User: What chemical problem does this site on the cytochrome b5 heme-binding domain of Arabidopsis membrane steroid-binding protein 2 pose for an antibody?

Target: EITEEELKLYDGSDSKKPLLMAIKGQIYDVSQSRMFYGPGGPYALFAGKDASRALAKMSFEDQDLTGDISGLGAFELEALQDWEYKFMSKYVKVGTIQ

Starting Fv: VH: QVQLVQSGAEVKKPGSSVKVSCKASGYTSTSNRFEWVRQAPGQGLEWMGIIHLKSGQTDYNQRFKGRVTITADESTSTAYMELSSLRSEDTAVYYCARESKVMRRTLELWGQGTLVTVSS VL: DIVMTQTPLSLSVTPGQPASISCRSSQSLEFPLGIIFFHWYLQKPGQSPQLLIYEASNRFSGVPDRFSGSGSGTDFTLKISRVEAEDVGVYYCMQEFQTRATFGQGTKLEIK

Reply: A binder must cover aromatic and aliphatic side chains while accommodating the charges beside them. VL CDR1 meets the hydrophobic cluster around Y43, F46, L55, W83 and F87, while VH faces F75 and the acidic E78 and D82. All structures here are modeled, so every binding effect is a prediction, not a measurement.

Numbering is sequential along each chain. Binder residues carry VH or VL; unprefixed residues are the target's. Each candidate modifies the reference, the best design so far.

User: What happens with VH T58L, VH M103I and VL L33Y?

Reply: Predicted binding is about unchanged, so the start remains the reference. VL Y33 trades Y91 for K90 and adds hydrogen bonds to Y37 and S89, while VH I103 loses A79 and D82. These effects may cancel.

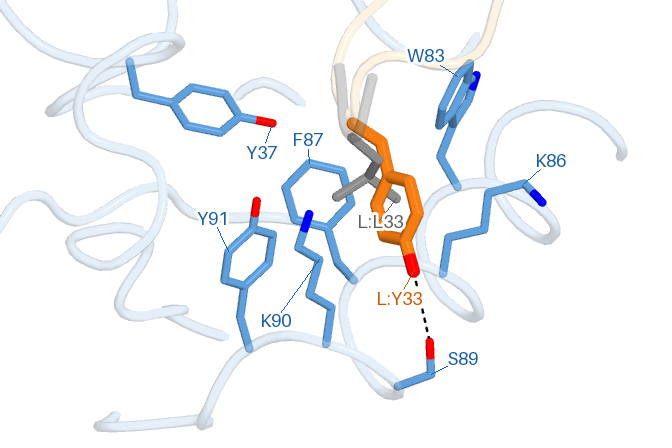
VL L33Y near Y37, S89 and K90, with the old side chain gray, the new orange and target residues blue. Each close-up shows one of several predicted models, with close polar atoms joined by dashes; a bond that most other predictions lack is treated as absent in the text.

User: And VH I50F, VH M103H and VL F97V?

Reply: A large predicted loss. VH F50 still meets F75, but VH H52 loses it, VH H103 has no stable contact, and VL V97 hardly reaches M58. Crowding near F75 and poorer coverage elsewhere may both contribute.

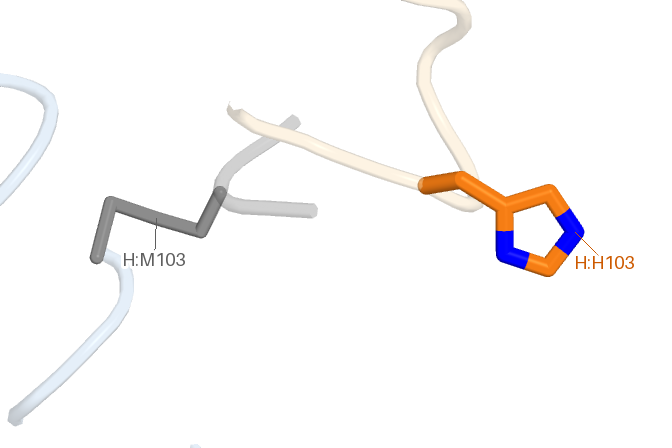
VH M103H, with the old binder overlaid on the new pose and no target residue near enough to draw.

User: What about VH V102N, VL F31V and VL T99L?

Reply: They are predicted to weaken binding greatly. VH N102 hydrogen-bonds to E78 and VL L99 retains F75, but VL V31 loses L55 and F60. Valine probably leaves empty the hydrophobic space that phenylalanine fills.

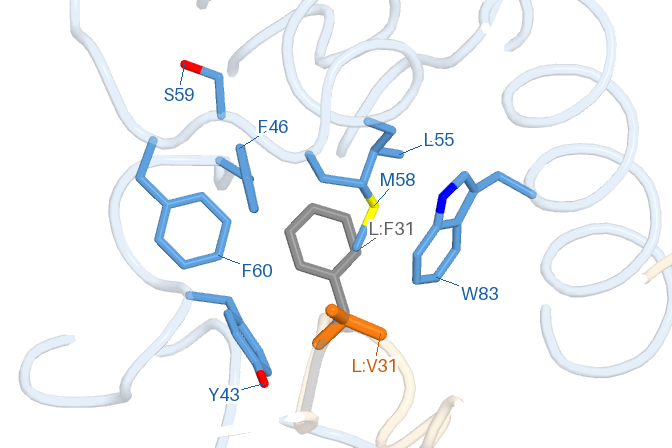
VL F31V amid L55, M58, F60 and W83.

User: How do VH V102Y, VL F37I and VL Q98F fare?

Reply: The prediction hardly moves, and the reference stays. VH Y102 hydrogen-bonds to E78, VL I37 loses W83, and VL F98 exchanges a hydrogen bond to K57's backbone for contact with F75 and E76, apparently an even trade.

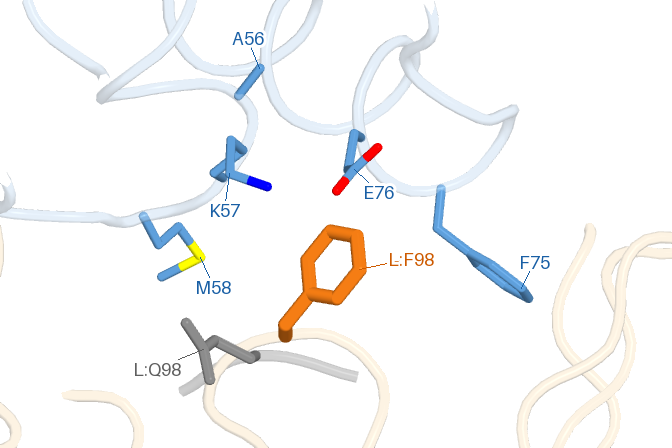
VL Q98F with K57, M58, F75 and E76.

User: And VH I51H, VL P32W and VL I35E?

Reply: Little predicted change, so none is kept. VL W32 reaches additional residues, including M21 and L55, and VL E35 forms a salt bridge with K86. VH H51 stays peripheral. VH M103 loses its packing against A79 and D82, possibly offsetting the additions.

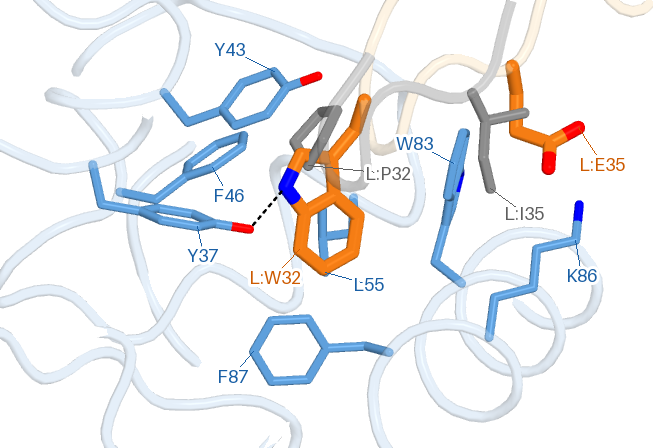
VL P32W and VL I35E near Y37, L55, W83 and K86.

User: What do VL E30F and VL F31V do?

Reply: This candidate shows a predicted loss. VL F30 picks up F36 and P42, but VL V31 again loses L55 and F60, and VL F37 leaves M58 and W83. A neighboring ring seems unable to replace VL F31.

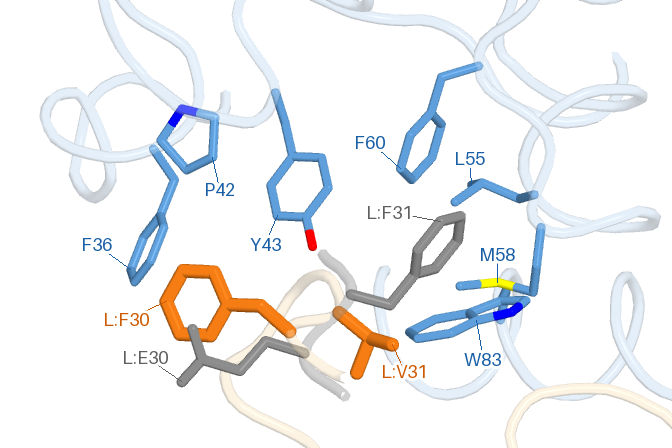
VL F31V and VL E30F with F36, P42, L55 and F60.

User: What about VH H52N, VH M103F and VL P32L?

Reply: Predicted binding stays level, and the reference holds. VL L32 adds L55 and W83, VH N52 exchanges A74 for an E78 hydrogen bond, and VH F103 trades A79 for Y85. Reduced coverage of F75 by VH R33 and VH Q57 may cancel any benefit.

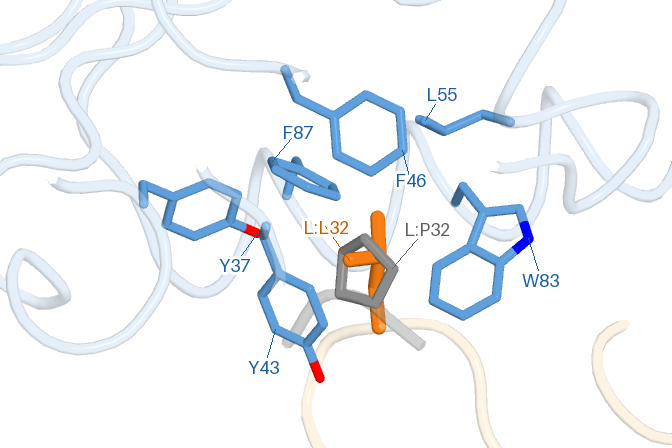
VL P32L among Y43, F46, L55 and W83.

User: And VH Q57E, VH M103G and VL Q98R?

Reply: No appreciable change is predicted, so none carries forward. VH E57 adds G73, and VL R98 adds a hydrogen bond to M58's backbone. VH G103 gives up its packing, though a salt bridge from VH R105 to D82 may compensate.

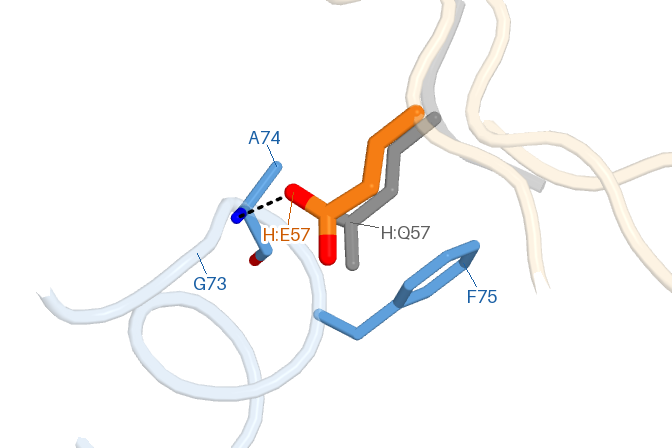
VH Q57E beside G73, A74 and F75.

User: What happens with VL P32L and VL Q98R?

Reply: The pair is predicted to strengthen binding, and this candidate becomes the reference. Leucine extends proline's hydrophobic contacts to L55 and W83. Arginine, a good donor to carbonyl oxygens, bonds to the backbone of M58 as well as K57. Each also appears in a neutral candidate, so neither earns sole credit.

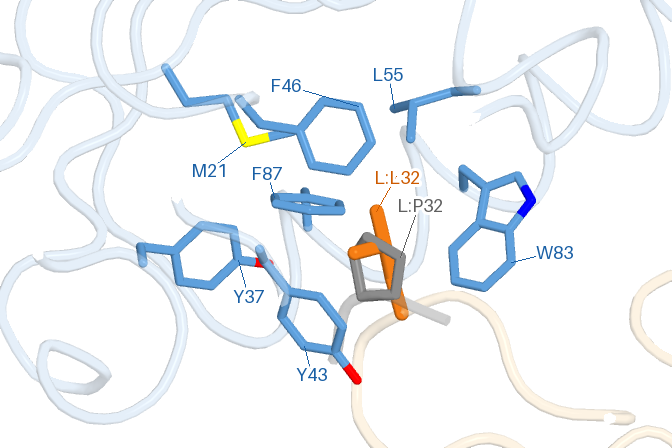
VL P32L with M21, Y43, L55, W83 and F87.

User: How about VH S55V, VL F97L and VL T99Y?

Reply: The prediction is essentially flat, leaving the reference in place. VH V55 settles against A74, and VL Y99 adds M58 and A79 as VL L97 withdraws from M58. One ring may be covering for the removal of another.

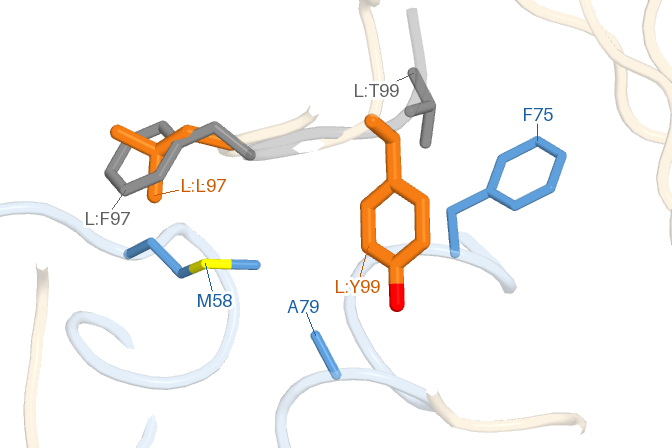
VL T99Y and VL F97L near M58, F75 and A79.

User: And VH I50W, VH Q57L and VH M103F?

Reply: Binding is predicted to weaken sharply. VH F103 adds K86, but VH L57 cannot keep the side-chain hydrogen bond to A74's backbone. VH W50 retains F75 while VH H52 loses A74 and F75, as it does alongside VH F50, suggesting that bulk at VH 50 displaces it.

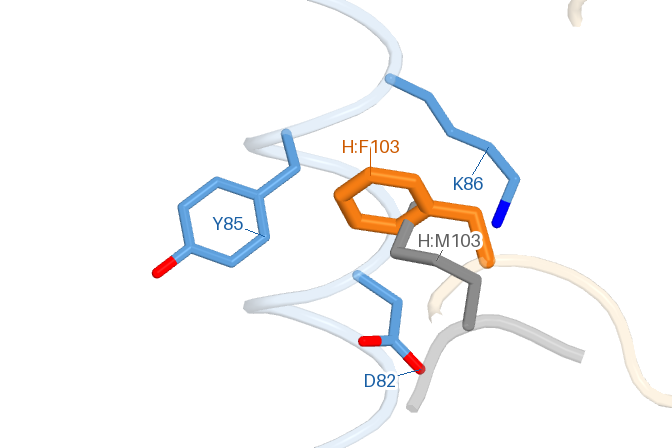
VH M103F beside D82, Y85 and K86.

User: What follows from VH H52L and VL I35Y?

Reply: Predicted binding is similar, and neither is retained. VH L52 adds contact with E78, while VH R33 moves its salt bridge from E78 to D82. VL Y35 keeps W83 and K86. Both positions appear fairly tolerant.

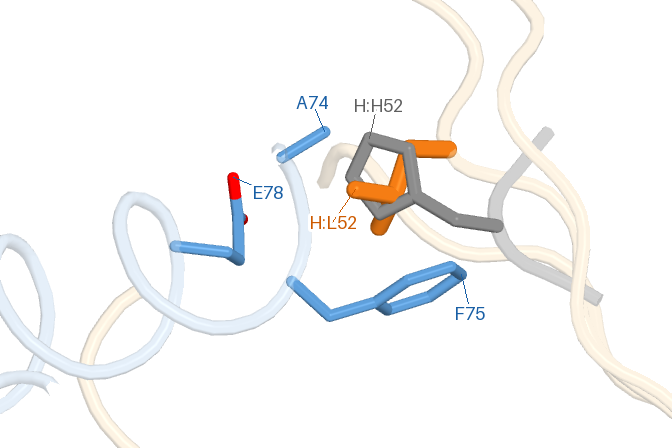
VH H52L with A74, F75 and E78.

User: What about VH N32Y and VL L33V?

Reply: They are neutral in the prediction, so the reference stands. VH Y32 loses the E78 hydrogen bond, but VH H52 supplies one. VL V33 leaves W83, K86, F87 and Y91 for F36 and Y43, perhaps a comparable resting place.

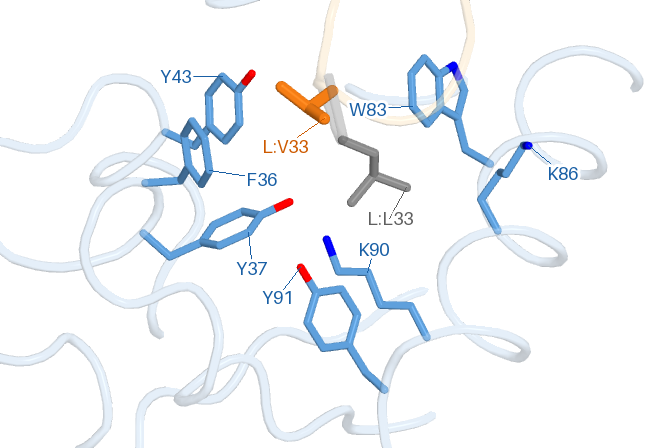
VL L33V with F36, Y43, W83 and Y91.

User: And VH M103G with VL L32P?

Reply: The predicted loss is large. VH G103 replaces packing against D82 and Y85 with backbone hydrogen bonds to D82 and K86. VL P32 touches the same residues as leucine, though VL F31 loses F46. Since an earlier neutral candidate has this same glycine and proline, the contacts leave the size unexplained.

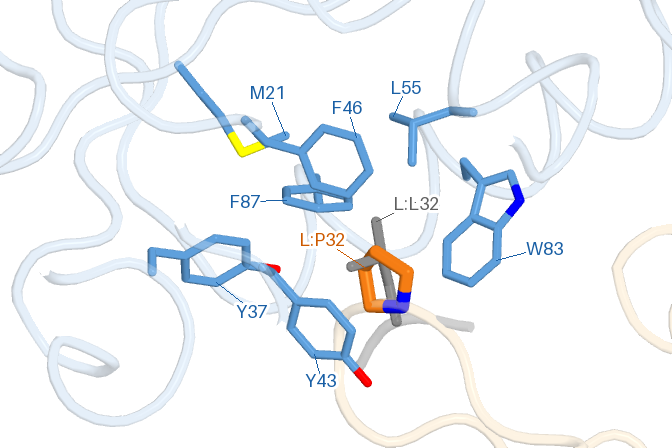
VL L32P among Y43, F46, L55 and F87.

User: How do VL F31W and VL I35M fare?

Reply: They bring a large predicted loss. Both keep their target partners, while VH M103 loses D82 and Y85. Tryptophan might fit the cluster poorly, but the contacts do not establish that, and methionine could contribute.

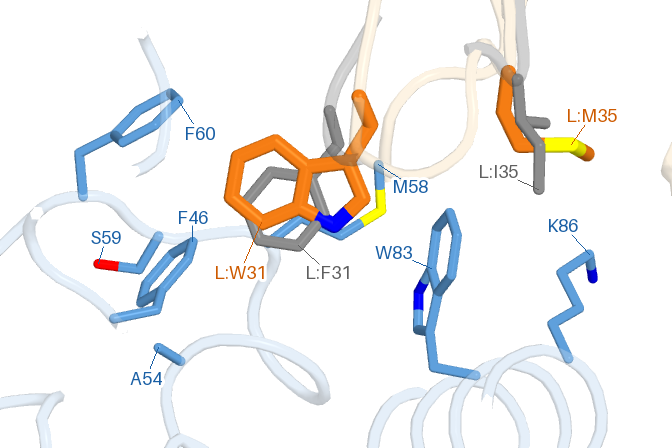
VL F31W and VL I35M near F46, F60, W83 and K86.

User: What about VH Q57E, VL L32V and VL T99R?

Reply: A predicted gain makes this candidate the reference. VL R99 keeps F75 and adds a salt bridge to E76, VH E57 reaches F75 while preserving the A74 backbone bond, and the smaller VL V32 retains leucine's partners. Charge pairing plausibly helps, though no substitution is isolated.

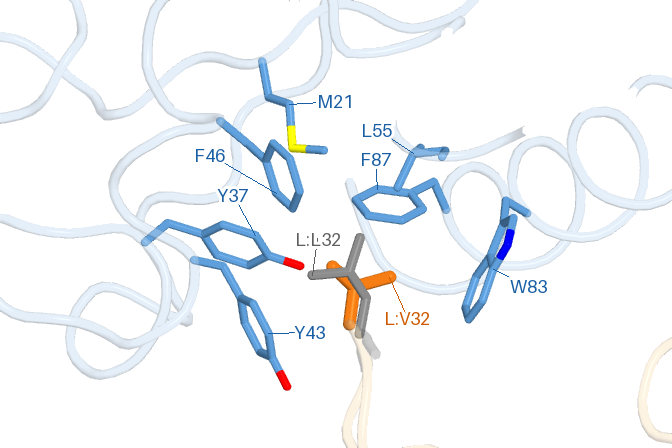
VL L32V amid Y43, F46, L55, W83 and F87.

User: And VH M103F, VL V32P and VL R99I?

Reply: These are predicted to weaken binding. VH F103 adds A79 and K86, but VL P32 loses L55, and uncharged VL I99 cannot pair with E76. The VL changes may outweigh the broader VH contact.

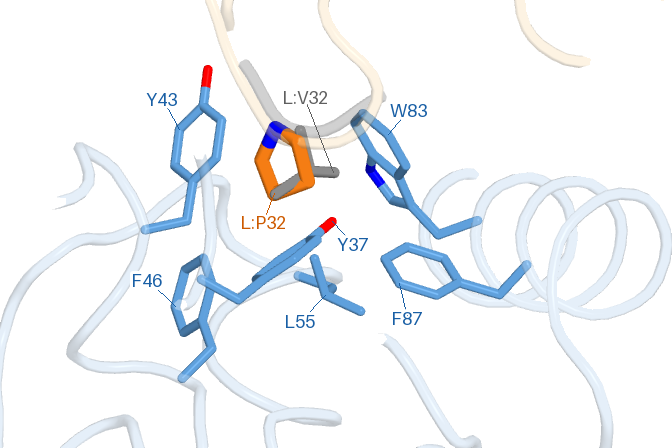
VL V32P with Y43, F46, L55 and W83.

User: What do VH S100I, VH M103F and VL I35T do?

Reply: They give a slight predicted gain and enter the reference. VH F103 adds A79 and K86 to D82 and W83, VL T35 keeps W83 but releases K86, and VH 100 makes no stable contact before or after. The ring's broader coverage may help, although its other appearances are in neutral or weaker predictions.

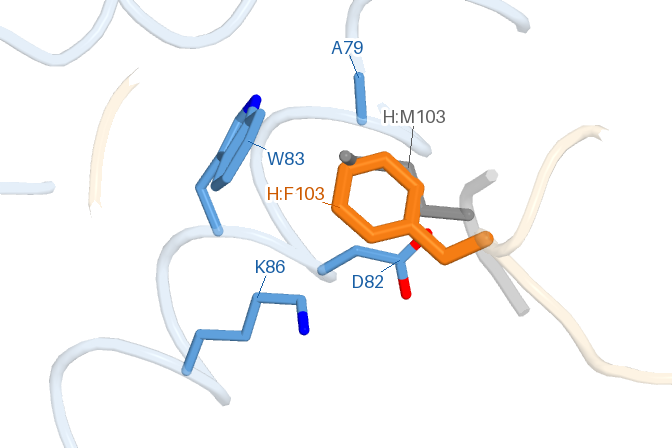
VH M103F against A79, D82, W83 and K86.

User: Which design is best overall?

Reply: This last reference, with a large predicted gain over the start and a confidently modeled interface. It carries VH Q57E, VH S100I, VH M103F, VL P32V, VL I35T, VL Q98R and VL T99R.

Final Fv: VH: QVQLVQSGAEVKKPGSSVKVSCKASGYTSTSNRFEWVRQAPGQGLEWMGIIHLKSGETDYNQRFKGRVTITADESTSTAYMELSSLRSEDTAVYYCAREIKVFRRTLELWGQGTLVTVSS VL: DIVMTQTPLSLSVTPGQPASISCRSSQSLEFVLGTIFFHWYLQKPGQSPQLLIYEASNRFSGVPDRFSGSGSGTDFTLKISRVEAEDVGVYYCMQEFRRRATFGQGTKLEIK

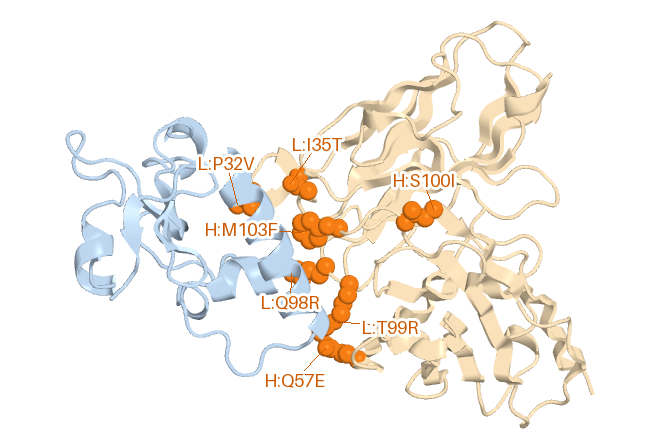
The final complex, target pale blue and binder pale orange, with side chains that differ from the start as orange spheres.

User: What does this target want from a binder?

Reply: The predictions favor well-fitted hydrophobic side chains in the cluster around L55 and W83: phenylalanine at VL 31 and valine or leucine at VL 32. They favor arginine at VL 98 for the K57 and M58 backbone, and at VL 99 beside F75, although its E76 salt bridge is absent from the final model. Around F75, they favor isoleucine at VH 50 and a hydrogen-bonding partner for A74 at VH 57. Phenylalanine at VH 103 suits some combinations.

Because substitutions come in groups, the cautions are inferences: avoid valine or tryptophan at VL 31, a return to proline at VL 32, and aromatic bulk at VH 50.